The target is the sulfate transporter/antisigma-factor antagonist STAS from Gammaproteobacteria.

Target sequence: MSNARLEQNDEGVICVSGTLGFDHVAALLLASEPFFAGQADLAFNLNSVEKTDSAGLALLVEWMAMAQRSGQGICFQEIPEQMLEIARVSGLDGILPIV

Starting minibinder: SKEEKAERNVWDLLVSFIRDLLKVLGGGGEVERKIRKAETVEDLMEIFLALLEKFAEQEGEETARAFGRWIMRLVRTTAETAMQ

Predicted complex (target, then binder):
Amino acid sequence: MSNARLEQNDEGVICVSGTLGFDHVAALLLASEPFFAGQADLAFNLNSVEKTDSAGLALLVEWMAMAQRSGQGICFQEIPEQMLEIARVSGLDGILPIV
Amino acid sequence: SKEEKAERNVWDLLVSFIRDLLKVLGGGGEVERKIRKAETVEDLMEIFLALLEKFAEQEGEETARAFGRWIMRLVRTTAETAMQ
């Protein structure tokens, strides 16, 4: 079982890894708070996410709300197909800022 | 109609949350029957809240309340998006 982790690379992209599920997303949200205290636009890359569920989608939408409150731009890269499927059936795929 | 689409999208989202939460908590046969008998989003919300209470017993009330807030935000966003 992989813990969910956030690591910022040399380009400033926040790389998300591990399992994004009900067991893990609360800790990941807490770990992400410092990124929203700044002013830089945010990019989250999800290529290294191994497993996800509906809690993972909820986390992305909460991150969007946090960025809106802080006045930062936000985008998501390489969202797992499993998560995109949940977004599509919920009608949320059109609001995700995907690059 | 837009109201029907919003309700359907919220419905699908709640079913997904209930089933994923059951995977964490274990069990599920009785809950699956409740899902099949549900007629409204409010019925599904009652099922979800009952499971969230069990989740709080395992993971702590603070964590469960955070999920409750996130889910309510996501439900609102889903309904609002369908209404556009």
């Amino acid at each position: 079982m992989s813990n969910a982790r956030l690591e910022q690379n040399d380009e400033g992209v926040i790389c998300v890894s591990g399992t994004l599920g009900f067991d893990h997303v609360a800790a990941l949200l807490l770990a992400s708070e410092p990124f929203f205290a700044g002013q830089a636009d945010l990019a989250f890359n999800l290529n290294s996410v191994e497993k996800t569920d509906s809690a993972g989608l909820a986390l992305l939408v909460e991150w969007m709300a946090m960025a809106q409150r802080s006045g930062q731009g936000i985008c998501f890269q390489e969202i797992p197909e499993q998560m995109l499927e949940i977004a599509r059936v919920s009608g949320l795929d059109g609001i995700l800022p995907i690059v | 109609s837009k109201e029907e689409k919003a309700e359907r999208n919220v419905w699908d989202l709640l079913v997904s949350f209930i089933r994923d939460l059951l995977k964490v908590l274990g069990g599920g046969g009785e809950v699956e029957r409740k899902i099949r008998k549900a007629e409204t989003v409010e019925d599904l919300m009652e099922i979800f809240l009952a499971l969230l209470e069990k989740f709080a017993e395992q993971e702590g009330e603070e964590t469960a309340r955070a999920f409750g807030r996130w889910i309510m935000r996501l439900v609102r966003t889903t309904a609002e998006t369908a209404m556009q």

Every structure and binding outcome here comes from a computed prediction, not a measurement.

## Trial 1: Asp20Tyr

What does Asp20Tyr do in the binder's first helix? It brings a large predicted loss, so the starting design remains the template. Asp20 lies against target Phe22 and Asp53 and hydrogen-bonds to Ser54, including its backbone. With tyrosine, the model cannot place the binder reliably, probably because the ring cannot reproduce those bonds.

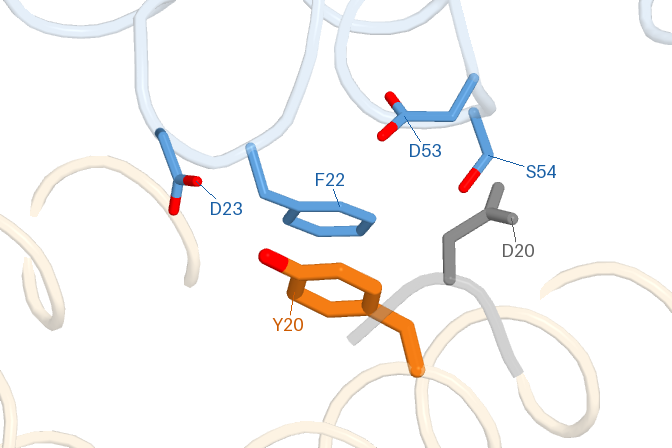
Asp20Tyr, with the old side chain in gray, the new one in orange, and target Phe22, Asp23, Asp53 and Ser54 in blue. These views use one predicted model apiece and draw its polar contacts as dashes; the text follows the consensus of the predictions, so the two can differ.

## Trial 2: Phe67Ser

How does Phe67Ser fare in helix 4? It ranks about the same and is not kept. Serine gives up the ring's contacts with target Phe22 and Val25. Meanwhile, binder Ile71 reaches target Phe22 and binder Thr78 reaches target Ser90, which may compensate.

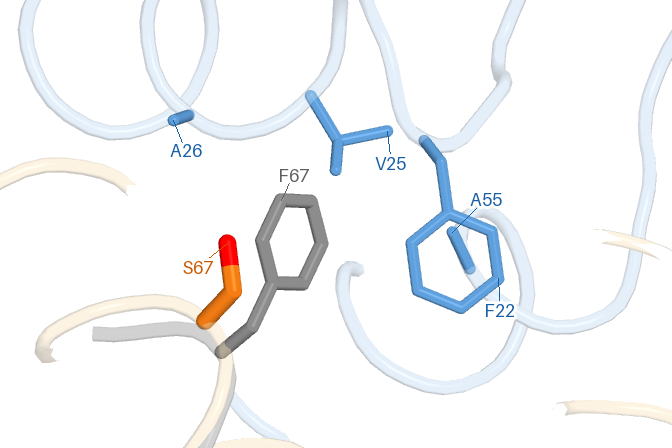
Phe67Ser beside target Phe22, Val25, Ala26 and Ala55.

## Trial 3: Ser16Ile

What happens when Ser16Ile adds a hydrophobic side chain to helix 1? The design ranks far higher and becomes the template. Serine only grazes target Ser54, whereas isoleucine rests against target Ile86 and Val89. Its branched hydrocarbon likely covers this nonpolar patch in a way that a small, polar serine cannot.

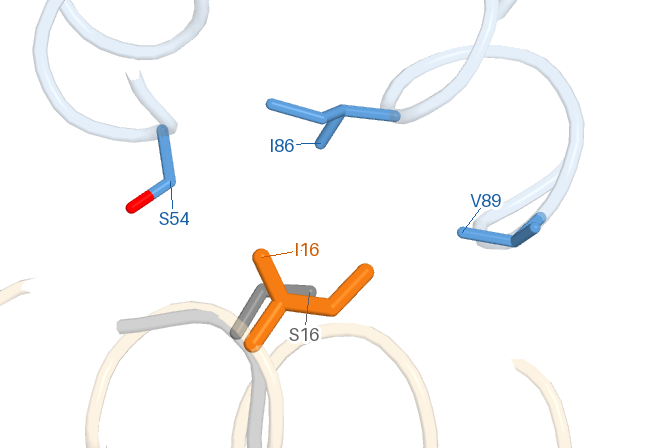
Ser16Ile with target Ser54, Ile86 and Val89.

## Trial 4: Ala66Thr

Does Ala66Thr, in helix 4, shift the prediction? Hardly, and the template stays. Alanine has no consistent target contact, and threonine just brushes target Leu29. Nearby, binder Trp70 trades target Ala26 for Ala58 and Leu59, while binder Arg73 loses its packing against target Glu62, with no apparent net benefit.

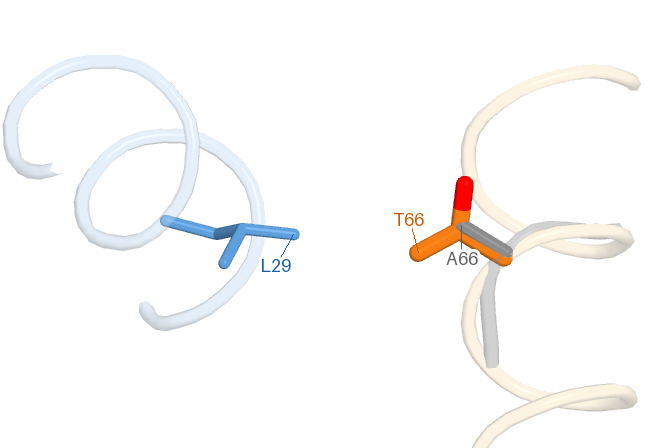
Ala66Thr near target Leu29.

## Trial 5: Asn9Thr

What comes of Asn9Thr, a swap between polar residues in helix 1? It underperforms badly in silico and is dropped. Both side chains touch target Ser90, though binder Arg73 again loses its packing against target Glu62. That also happens without penalty in the previous trial, so the contacts do not explain this result.

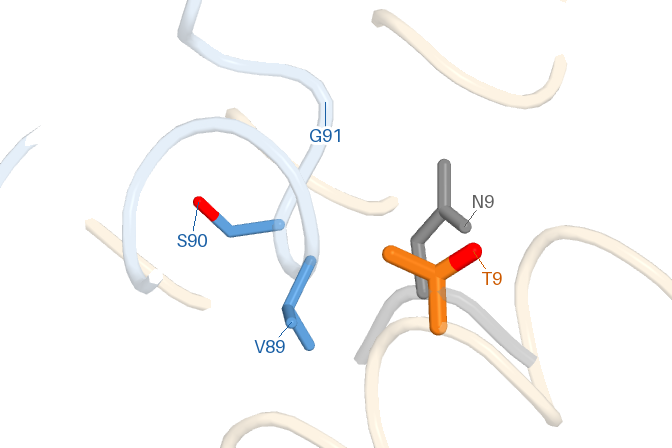
Asn9Thr alongside target Val89, Ser90 and Gly91.

## Trial 6: Thr63Phe

How does helix 4 take an extra ring through Thr63Phe? The variant ranks lower, so threonine stays. Phenylalanine turns a glancing contact with target Ala26 into a fuller one. The contacts offer no reason for the decline, but they show that closer packing need not improve a design.

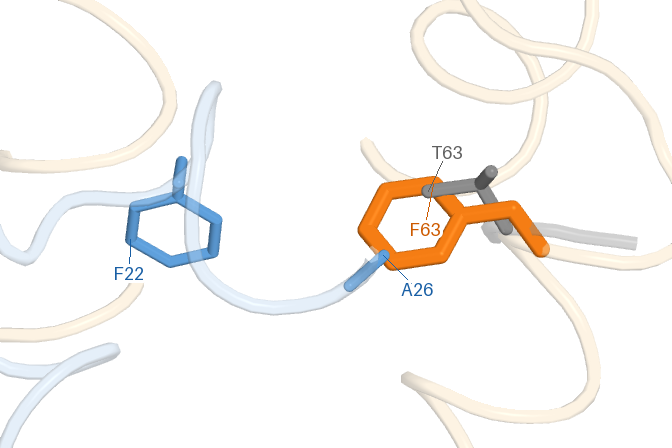
Thr63Phe with target Phe22 and Ala26.

## Trial 7: Leu21Val/Thr63Val

What about Leu21Val/Thr63Val, with a valine each in helices 1 and 4? The pair is much less likely to bind, by the model, and is set aside. Binder position 21 still meets target Phe22, and position 63 still skims target Ala26. The shorter Val21 may fit the target's ring less well, but this trial cannot separate the edits.

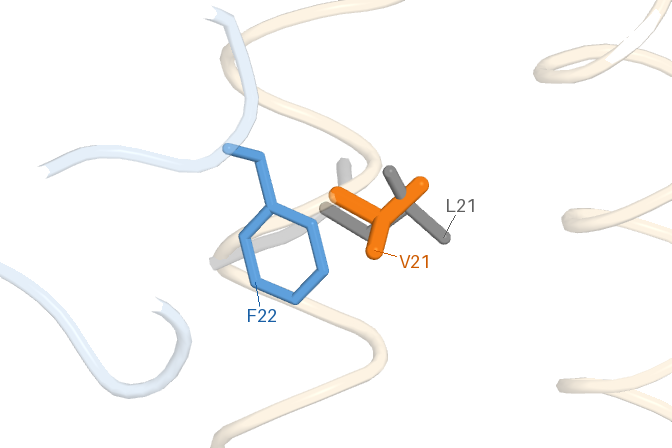
The Leu21Val edit beside target Phe22.

## Trial 8: Asp20Ala

What if Asp20Ala removes the binder's negative charge beside target Asp53? The result is a large predicted loss, and aspartate is retained. Alanine cannot make the side-chain hydrogen bonds to target Ser54, and no dependable bound arrangement emerges. Those bonds seem to outweigh any repulsion between the neighboring acids.

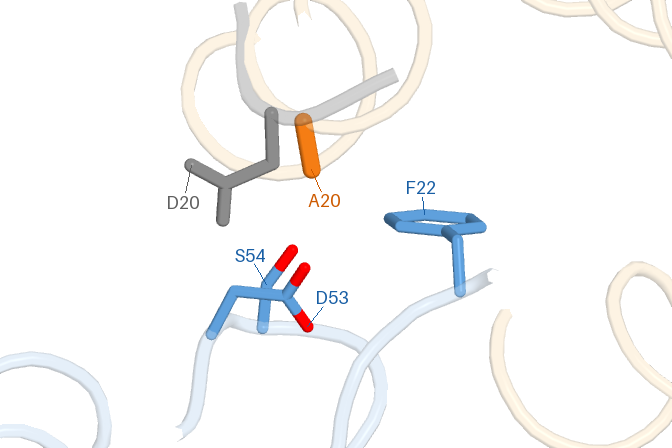
Asp20Ala laid onto the earlier design's pose, with target Phe22, Asp53 and Ser54.

## Trial 9: Phe17Val

Where does Phe17Val, in helix 1, leave the design? It far outperforms the template in silico and takes its place. Phenylalanine presses against target Phe22, Ser54 and Ala58, while valine only grazes the first two. Binder Leu74 gains target Leu57, as binder Leu13 and Phe67 lose target Ser90 and Ala55, respectively. Removing the ring may let the helices settle more comfortably against the target.

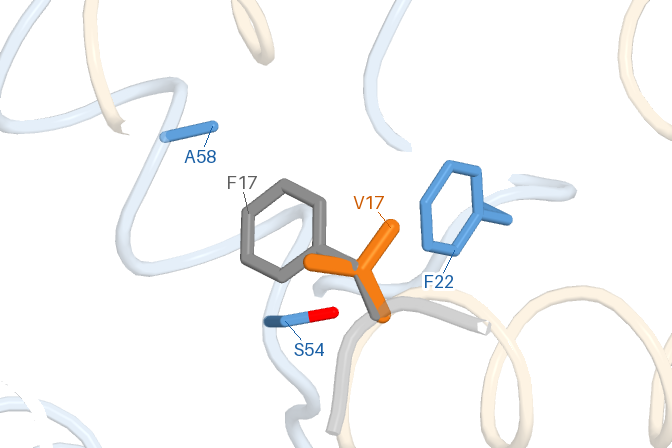
Phe17Val among target Phe22, Ser54 and Ala58.

## Trial 10: Asp12Lys

Does reversing a charge in helix 1 with Asp12Lys matter? The ranking is essentially unchanged, and the edit is not adopted. Either residue leans on target Val89, whose uncharged side chain presumably has little preference between the two.

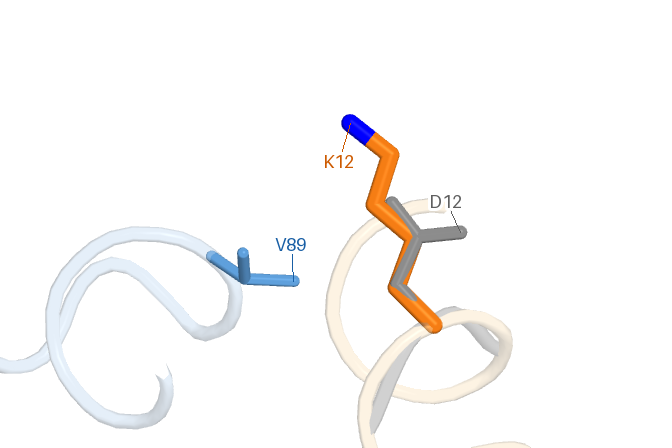
Asp12Lys next to target Val89.

## Trial 11: Arg73Ile

What follows when Arg73Ile makes helix 4 more hydrophobic? The design ranks far lower, so arginine stays. Arg73 stretches along target Val61, Glu62 and Ala65 and forms a salt bridge with Glu62, despite target Arg69 nearby. Isoleucine scarcely reaches Val61 and Glu62. Losing both reach and charge is the likely cost, even though binder Leu13 regains target Ser90.

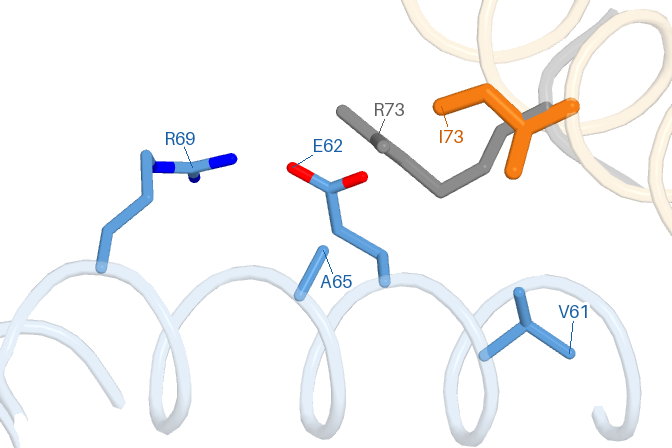
Arg73Ile facing target Val61, Glu62, Ala65 and Arg69.

## Trial 12: Leu21Val

How does Leu21Val do by itself? It gives a predicted loss and is discarded. Valine keeps the contact with target Phe22. Elsewhere, binder Thr77 and Thr81 pick up target Val61 and Leu92, while binder Phe67 leaves target Val25. Leucine's extra length appears useful, though the template has changed since trial 7, so that pair's loss still cannot be apportioned.

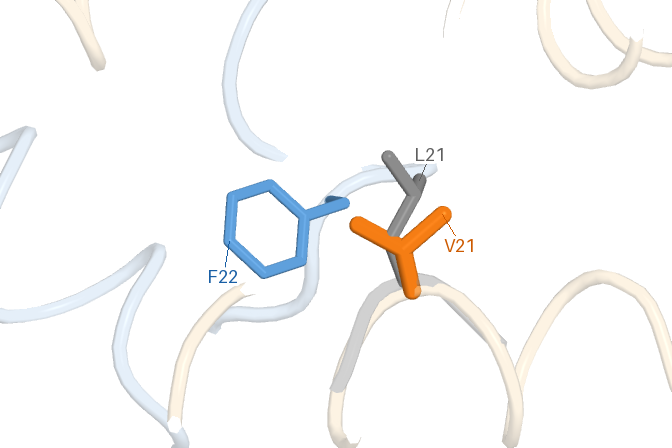
Leu21Val against target Phe22.

## Trial 13: Asp20His

What does Asp20His offer at this polar site in helix 1? By the model, the variant is far less likely to bind, and the template holds. Aspartate's hydrogen bonds to target Ser54 give way to an uncertain placement of the whole binder. Histidine can hydrogen-bond too, so aspartate's compact shape or charge is probably what counts.

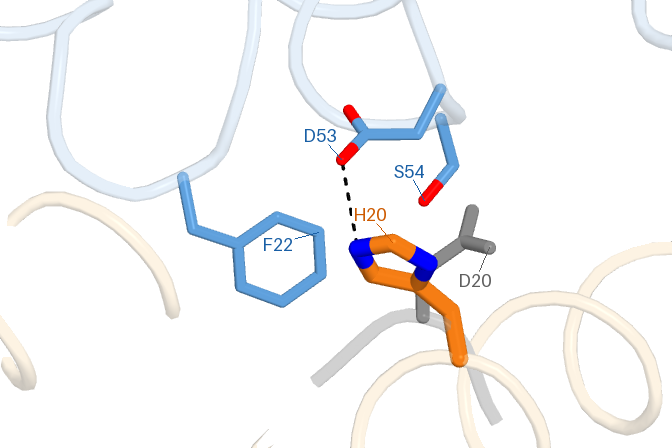
Asp20His with target Phe22, Asp53 and Ser54.

## Trial 14: Phe67Val/Trp70Leu

What happens when Phe67Val/Trp70Leu takes two aromatics out of helix 4? There is a predicted gain, and both edits join the template. Val67 keeps target Phe22 but releases Val25. Leu70 retains tryptophan's contacts with target Val25, Leu29 and Glu62 and exchanges Leu59 for Ala58. Binder Thr77 and Thr81 also reach target Val61 and Leu92. Smaller side chains may seat the helix better, though neither edit can take the credit alone.

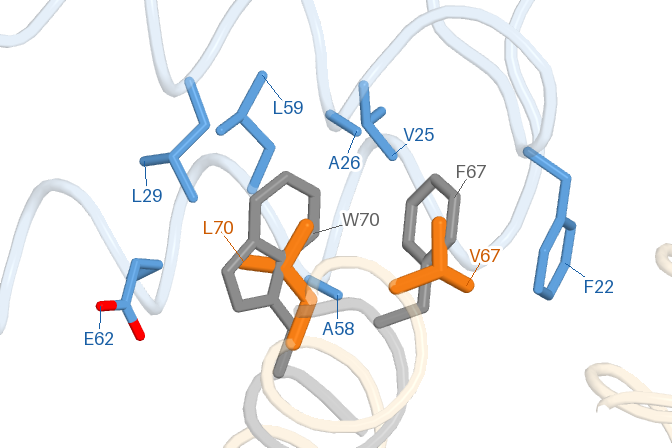
Phe67Val/Trp70Leu with target Phe22, Val25, Ala26, Leu29, Ala58, Leu59 and Glu62.

## Trial 15: Val17Ile/Thr63Glu

How does Val17Ile/Thr63Glu compare? It performs about equally in silico and is not carried forward. Like valine, Ile17 makes only light contact with target Phe22 and Ser54. Glu63 meets target Ala26 more fully than threonine does, but alanine offers its charge no partner.

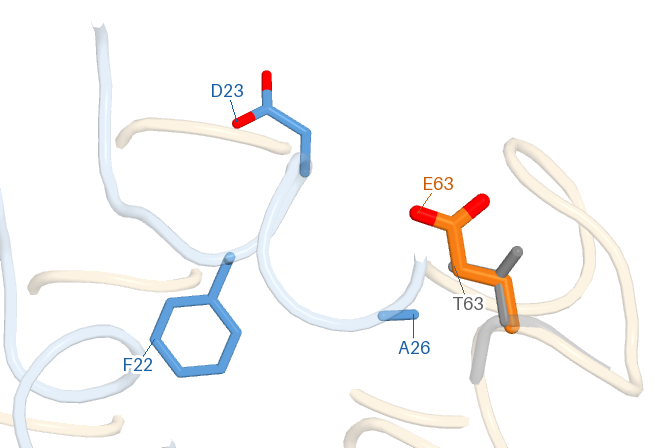
The Thr63Glu edit near target Phe22, Asp23 and Ala26.

## Trial 16: Thr63Tyr

What does Thr63Tyr do at the same helix 4 position? It ranks roughly level with the template, which stays. Where threonine just brushes target Ala26, tyrosine hydrogen-bonds to the target backbone from Phe22 through Ala26 and lies against Asp23, His24, Ala26 and Ala27. Binder Leu70 loses target Ala58. The cost of stripping water from polar groups may cancel the value of the new bonds.

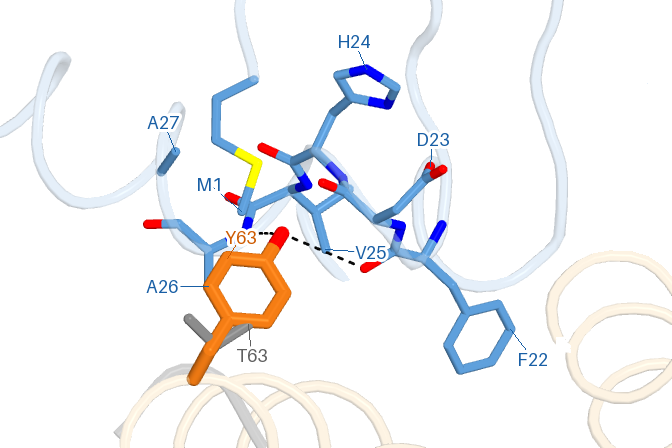
Thr63Tyr with target Met1, Phe22, Asp23, His24, Val25, Ala26 and Ala27.

## Trial 17: Phe48Met

Does Phe48Met, over in helix 3, make a difference? The prediction hardly moves, and phenylalanine is kept. Its faint contact with target Phe22 disappears with methionine, as does the contact between binder Leu70 and target Ala58. Position 48 seems peripheral to the interface.

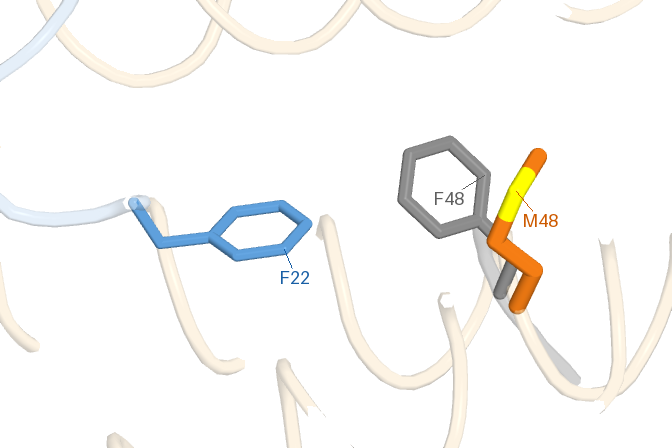
Phe48Met near target Phe22.

## Trial 18: Val67Trp

How does a large ring fare in helix 4 with Val67Trp? It underperforms in silico, so valine remains. Both residues contact target Phe22, and binder Leu70 again loses target Ala58. Since that loss is tolerated in the previous two trials, crowding by tryptophan is a more plausible cause, though the contacts do not establish it.

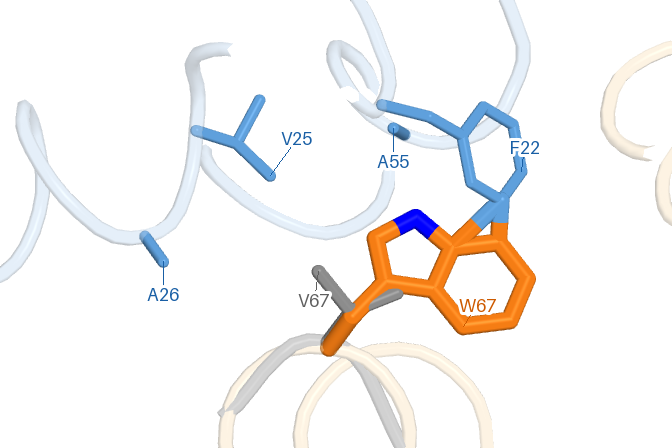
Val67Trp beside target Phe22, Val25, Ala26 and Ala55.

## What the predictions favor

The best design comes from trial 14. It carries Ser16Ile/Phe17Val/Phe67Val/Trp70Leu, ranks far above the start and has a confidently predicted interface.

Final sequence: SKEEKAERNVWDLLVIVIRDLLKVLGGGGEVERKIRKAETVEDLMEIFLALLEKFAEQEGEETARAVGRLIMRLVRTTAETAMQ

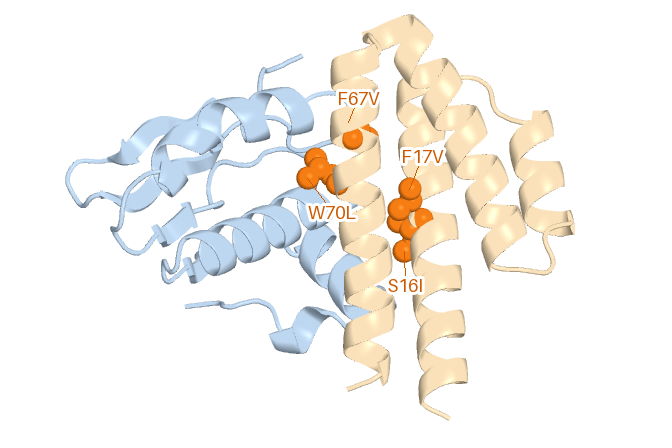
The final complex, with the target in pale blue, the binder in pale orange and side chains that differ from the start as orange spheres.

The predictions favor a largely hydrophobic face on binder helices 1 and 4, with a few specific polar residues. Keep binder Asp20 for its hydrogen bonds to target Ser54, and binder Arg73 for its reach and salt bridge to target Glu62, even though each sits near a like charge. Beside target Ser90, binder Asn9 is strongly preferred to threonine, for reasons that remain unclear.

Among the nonpolar positions, fit appears to matter more than bulk. The model favors isoleucine at binder position 16, against target Ile86 and Val89, and leucine over valine at position 21, against target Phe22. It prefers a modest aliphatic side chain at binder position 17, and Val67 with Leu70 over the original aromatic pair.

Avoid phenylalanine at binder position 17 and tryptophan at 67, and expect little from the edits tried at 12, 48 and 66. At binder position 63, where extra contacts bring either no change or a predicted loss, threonine is enough.